User: The target is a bacterial S-adenosylmethionine decarboxylase proenzyme: MNKPLGRHILCEAYGCNPEVLTSRALVEAVMVDAALQAGAEIREVAFHQFSPQGVSGVVVISESHLAIHTWPEYGYAAIDVFTCGDRVDPWDACQRLLTEFGATHSTTTEIERGKFEHQPQPREQEVANPA

The starting nanobody is: QVQLQESGGGLVQPGGSLRLSCAASGFTSGTFIMSWVRQAPGEGREWVSSIFLGSGFTYYDDSVKGRFTIARDNVKNTLYLLMDSLKSDDTAVYYCTTLINDEEEGRARLVWGQGTQVTVSS

Predicted complex (target, then binder):
Amino acid sequence: MNKPLGRHILCEAYGCNPEVLTSRALVEAVMVDAALQAGAEIREVAFHQFSPQGVSGVVVISESHLAIHTWPEYGYAAIDVFTCGDRVDPWDACQRLLTEFGATHSTTTEIERGKFEHQPQPREQEVANPA
Amino acid sequence: QVQLQESGGGLVQPGGSLRLSCAASGFTSGTFIMSWVRQAPGEGREWVSSIFLGSGFTYYDDSVKGRFTIARDNVKNTLYLLMDSLKSDDTAVYYCTTLINDEEEGRARLVWGQGTQVTVSS
């Protein structure tokens, strides 16, 4: 079986609520809730509020992590959801975050991590066109 | 529309206890989190504690952890903040707030109550 070790969702969240994105407490709370609602077990959290604005942080879960950096001045957040195993659906977590931050649109990319192949593989494997 | 009304503030001695209440009405399917936020005179707003309605997760600021407890009574649709071991620097107006989806804006918005005064004075 040539299953990757992890799935990494990179999410560009646009049109987010600036009042939410500037609050460390709200960003942390939303990130933690999205992880819990996606079925994750939380191990650690670390969030930092920058001057004059912006929040960066990580939620460490049993199956890897979620991370974020916000730019309230642009209504934009850069979100990472990295999961291993099958317990947590990183797309579900990302979608919850987009909703709670009030994003008006987003772009997402899924990257497979830890892929070990018996066949030659490696380049920009298309994120295949699944069903 | 979501409406929030706080009560239960007052004057207490250091080391004392209070229970704040927030009566909530008009909830929509988009309400995820309820929070207590405090503001002392001349200072910014400080998030004290939050509870998520779906997951039940509770969040506490480090300054109140172990002293304050957030709770919700689903029957009465009321949010509580149980405050123990109160200190003078807990003196503030305490607000109840919730995050809702604003369909017209297509983004989340905060709804605030009017606040209740807590004064800790010897």

Where does it sit?

Model: It covers a mostly helical surface. With each chain numbered sequentially, CDR2 lies along the target's R24 to Q37, CDR1 reaches target T99 and E100, and CDR3 meets target N17, E19, V20 and L26. All structures and binding effects here come from computational prediction, not from experiments.

User: What does F52H/L99F do? Binder F52 rests on target A29, V30 and D33, and binder L99 on target V20.

Model: Predicted affinity falls sharply, and no reliable pose emerges. Polar histidine may suit that patch poorly, or phenylalanine may crowd V20.

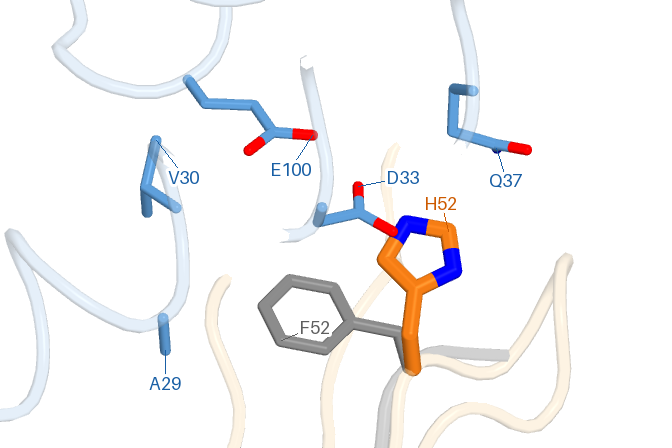
F52H overlaid on the earlier pose near target A29, V30 and D33, with the old side chain gray, the new orange and target residues blue. Each close-up shows one of several predicted models, with close polar atoms joined by dashes; the text counts only contacts that most of the models share.

User: And S55A/R107P? Binder S55 hydrogen-bonds to target D33 and touches Q37, while binder R107 grazes the target's G15 to P18 and G102.

Model: This variant scores below the start, with its placement uncertain. Alanine lacks the bonding hydroxyl and proline restricts CDR3, so either could be responsible.

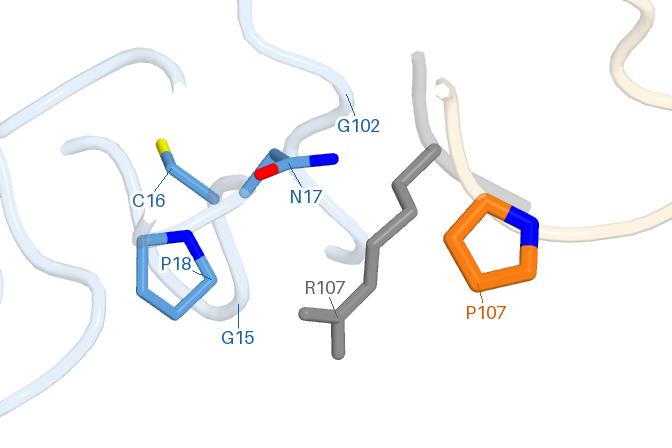
R107P overlaid on the earlier pose, beside target G15 to P18 and G102.

User: What about A108P, where the binder has a backbone hydrogen bond to target N17?

Model: It is predicted to weaken binding greatly. No convincing complex forms, perhaps because proline restricts the loop's shape.

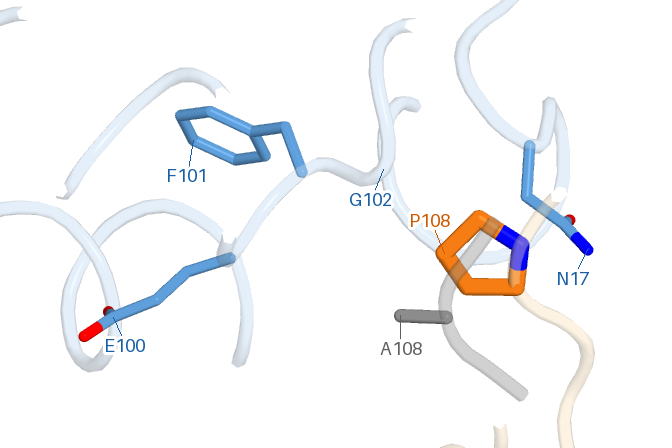
A108P near target N17 and G102.

User: How about F32Y/A108R? Binder F32 lies against target T99 and E100, and binder A108 has that bond to N17.

Model: The pair is predicted to be deleterious, and its pose is unresolved. Both side chains grow, so crowding is plausible.

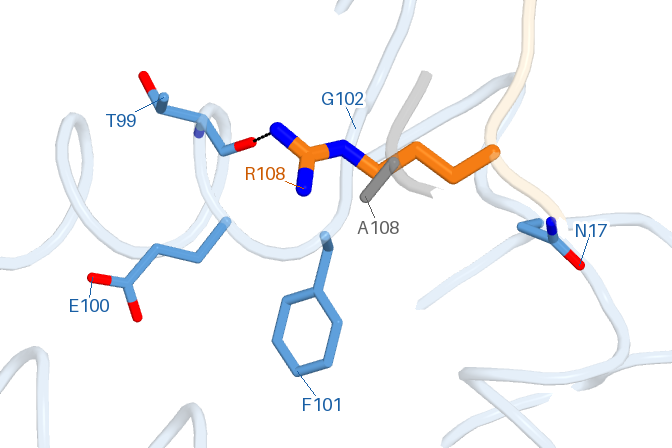
A108R near target N17, T99 and E100.

User: What of F32L/I33L? Beside binder F32 on target T99 and E100, binder I33 only brushes target A29.

Model: Predicted affinity rises, making this the best design so far. Binder L32 keeps target E100 and binder L33 reaches target L26, though binder Y59 loses target E28. The new hydrophobic contact between leucines may help, but neither edit is tested alone.

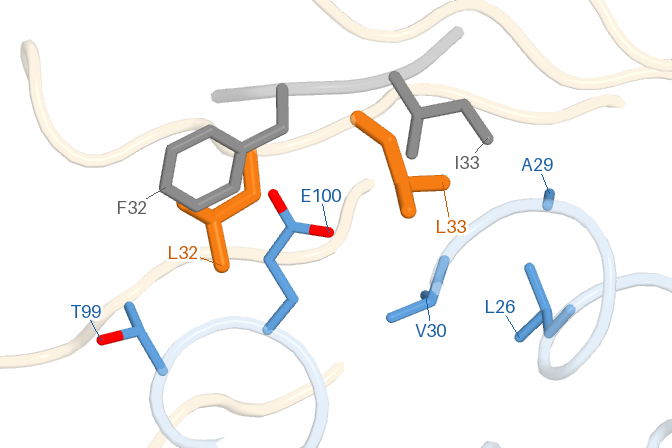
F32L/I33L with target L26, A29 and E100.

User: With those leucines kept, what does A108P do? Binder A108 now just skims target N17, T99, E100 and G102.

Model: It scores below the best design so far. Proline makes a backbone hydrogen bond to N17 and leans on G102, gains that leave the decline unexplained.

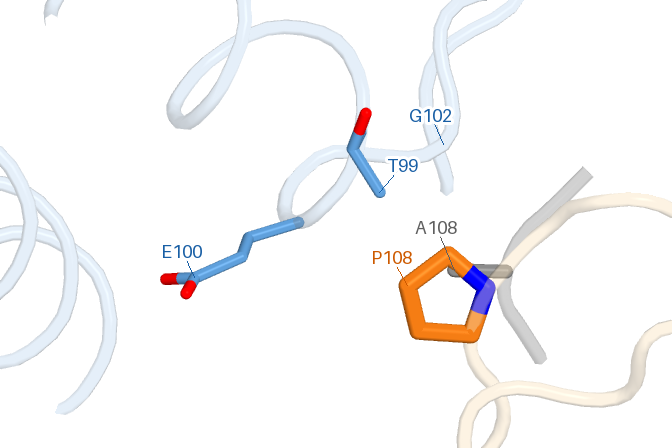
A108P beside target T99, E100 and G102.

User: And G54N/S55N? Binder G54 grazes target Q37, which binder S55 touches while bonding to target D33.

Model: Predicted affinity drops steeply, with no dependable pose. Asparagine may be too long to replace serine's bond, or the turn may miss glycine's flexibility.

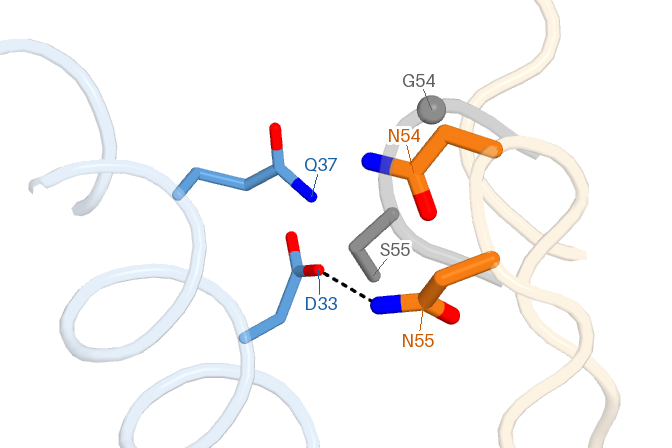
G54N/S55N near target D33 and Q37.

User: What about S50Y/S55Y? Binder S50 brushes target L26, and binder S55 meets target D33 and Q37.

Model: These edits are predicted to weaken binding. Binder Y50 meets target A25 and A29, and binder Y55 meets target L36 and Q37. CDR3 gains hydrogen bonds, but the D33 bond disappears, and binder F57 and Y59 lose target L36 and A29 respectively. The new rings may displace their neighbors.

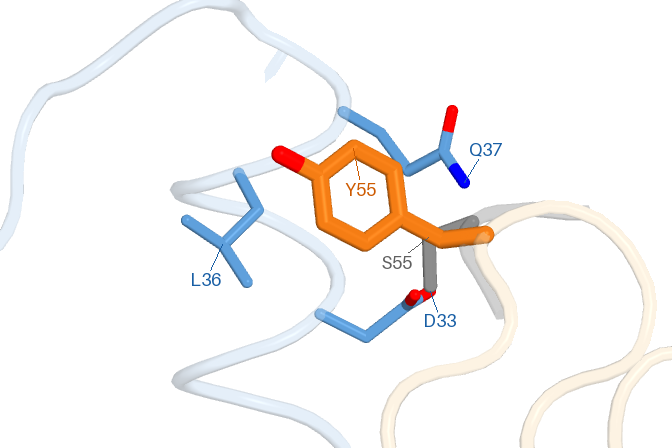
S55Y with target D33, L36 and Q37.

User: How does F52I fare? The binder's ring currently covers target A29, V30, D33 and E100.

Model: Predicted affinity falls. Isoleucine touches target A29, V32 and D33, and among other shifts, binder S55 loses target D33 and Q37. The flat ring may help position CDR2 along the helix.

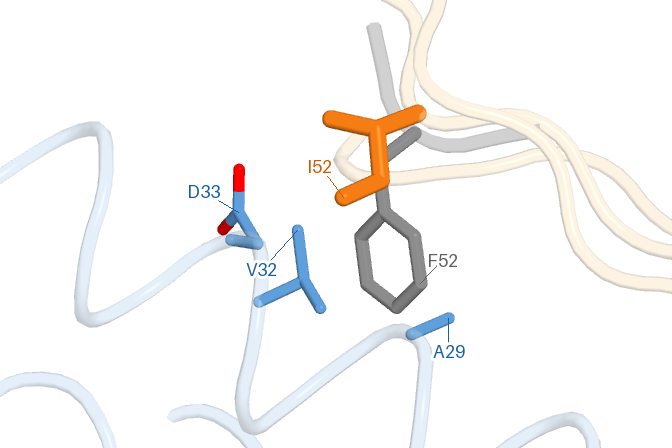
F52I near target A29, V32 and D33, with the old binder overlaid on the new pose.

User: And R109V, at a binder residue that hardly reaches target N17?

Model: It is predicted to strengthen binding and is carried forward. Valine's contact with N17 is just as faint, so contacts offer no explanation. Its branched side chain might steady the loop.

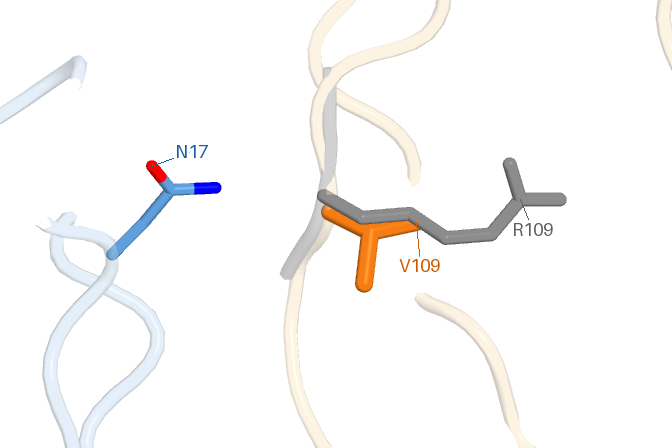
R109V beside target N17.

User: With binder V109 next door, what does A108P do? The alanine lightly touches target N17, T99 and G102.

Model: It is again predicted to be deleterious. Proline gains the N17 backbone bond and G102 contact, but binder W112 loses its hydrogen bond to target E19. A rigid backbone here may strain the loop.

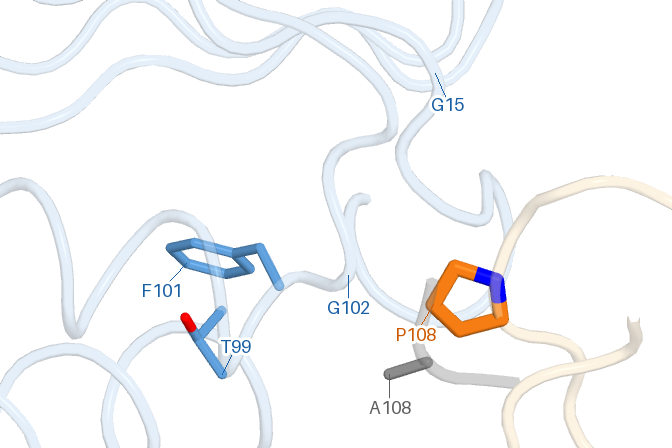
A108P near target G15, T99 and G102.

User: What of F52Y/Y59L? Binder F52 sits on target A29, V30 and D33, and binder Y59 on target A25 and A29.

Model: This variant scores far below the best design so far and cannot be placed reliably. Burying a hydroxyl at 52 or losing the ring at 59 could be costly.

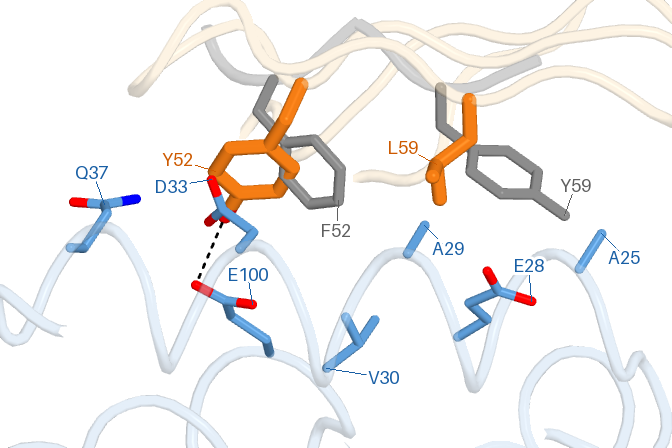
F52Y/Y59L with target A25, A29, V30 and D33.

User: And L110W, where the binder's leucine nestles against target E19 and V20?

Model: Predicted affinity falls a long way. The pose is uncertain, and tryptophan may simply be too large.

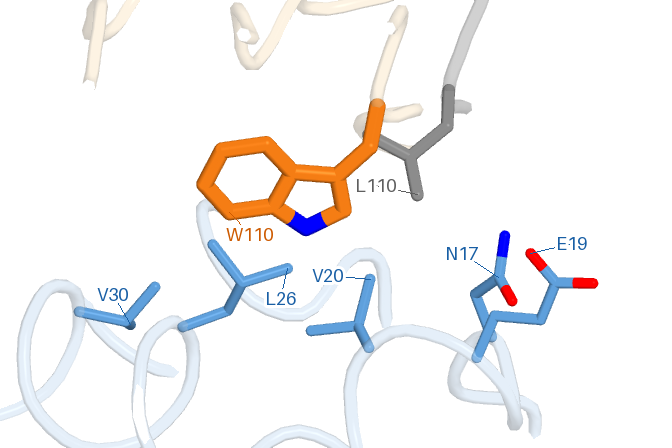
L110W near target E19, V20 and L26.

User: How about L32S/L110H? Binder L32 now only skims target T99 and E100, while binder L110 contacts target E19 and V20.

Model: Together they are predicted to be strongly deleterious, leaving no clear pose. Both replace leucine with a polar residue, possibly sacrificing hydrophobic packing.

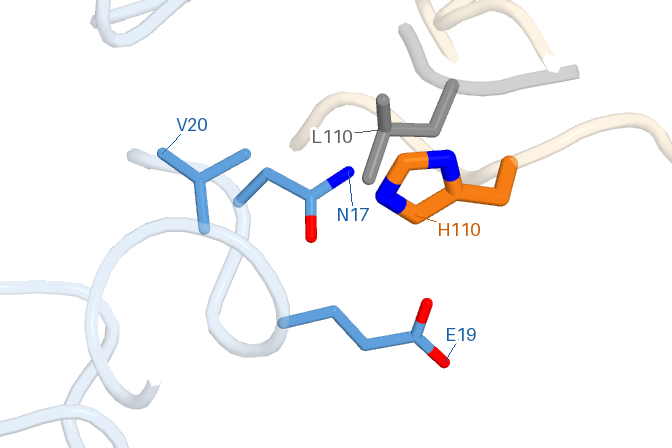
L110H beside target N17, E19 and V20.

User: And F52K/G54H? Binder F52 covers target A29, V30 and D33, and binder G54 brushes target Q37.

Model: They are predicted to weaken binding severely, and no trustworthy pose results. Lysine could in principle pair with D33, but its charge may be unwelcome over A29 and V30. Histidine's share is unknown.

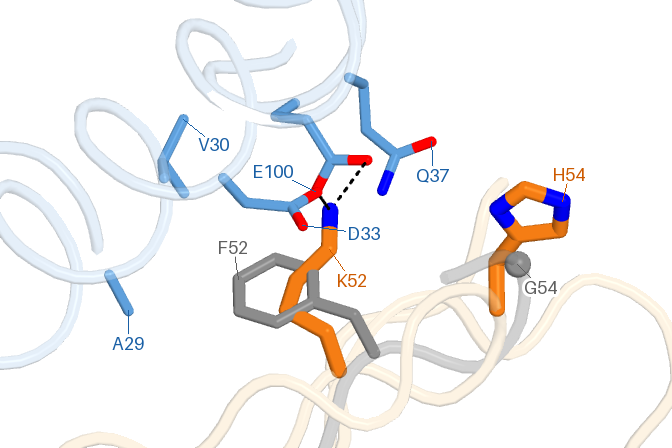
F52K/G54H near target A29, V30, D33 and Q37.

User: What does L110F do at the binder's contact with target E19 and V20?

Model: It scores far below the best design so far, without a settled pose. Taken with tryptophan, this suggests the spot fits leucine's branched shape better than a ring.

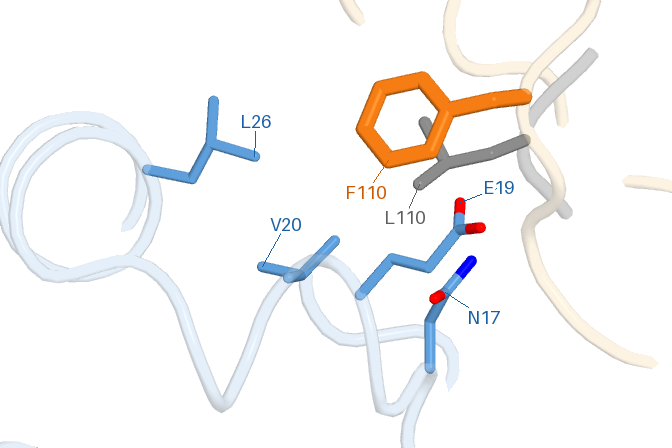
L110F with target E19, V20 and L26.

User: What about G54D/Y59W? Binder G54 grazes target Q37, and binder Y59 rests on target A25 and A29.

Model: The pair is predicted to be beneficial and is kept. Binder W59 retains both alanines and hydrogen-bonds to target E28, binder D54 just reaches target R96, and binder L32 settles against target E100. Tryptophan's broad ring and NH donor may help, as may aspartate's charge near arginine, but their contributions cannot be separated.

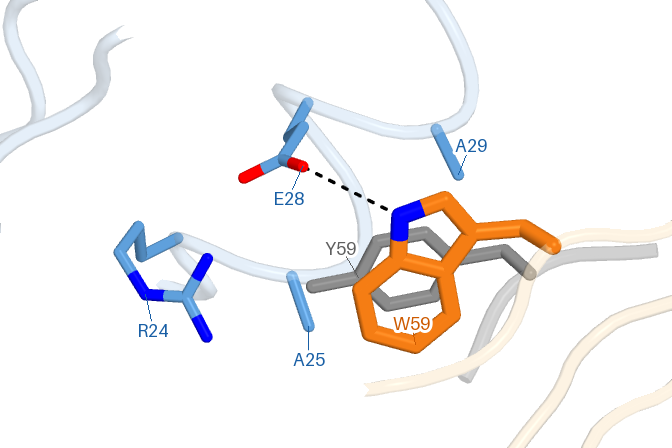
Y59W with target A25, E28 and A29.

User: Which design comes out best overall?

Model: The one carrying F32L/I33L/G54D/Y59W/R109V: QVQLQESGGGLVQPGGSLRLSCAASGFTSGTLLMSWVRQAPGEGREWVSSIFLDSGFTWYDDSVKGRFTIARDNVKNTLYLLMDSLKSDDTAVYYCTTLINDEEEGRAVLVWGQGTQVTVSS

Its predicted binding is far stronger than the start's, with moderate confidence in the modelled interface.

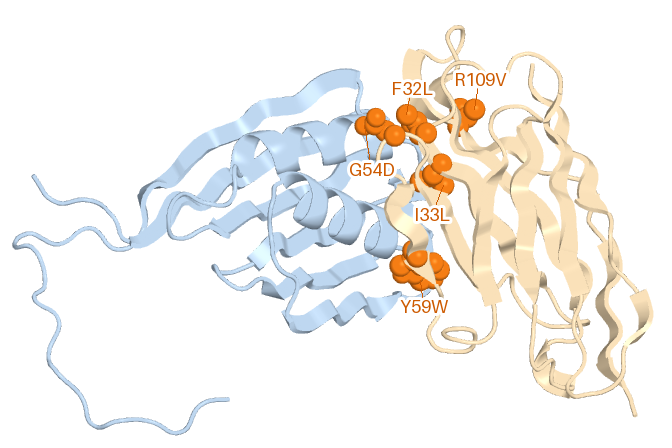
The final complex, with the target pale blue, the binder pale orange and side chains changed from the start as orange spheres.

User: What does this target want from a binder?

Model: The predictions favor hydrophobic coverage of the target helix from A25 to L36, supplied by binder L33, W47, F52, F57 and W59, plus leucine at binder 110 against target E19, V20 and L26. Polar partners surround this patch: binder S55, W59 and W112 hydrogen-bond to target D33, E28 and E19 respectively, binder D61 forms a salt bridge with target R24, and binder R107 and A108 bond to the target's G15 to N17 loop.

On the binder, they also favor valine at 109 and, as pairs, L32 with L33 and D54 with W59. They disfavor replacing F52, putting rings at 110 and putting proline at 108. Keeping S55 looks prudent too, although it changes only alongside other edits.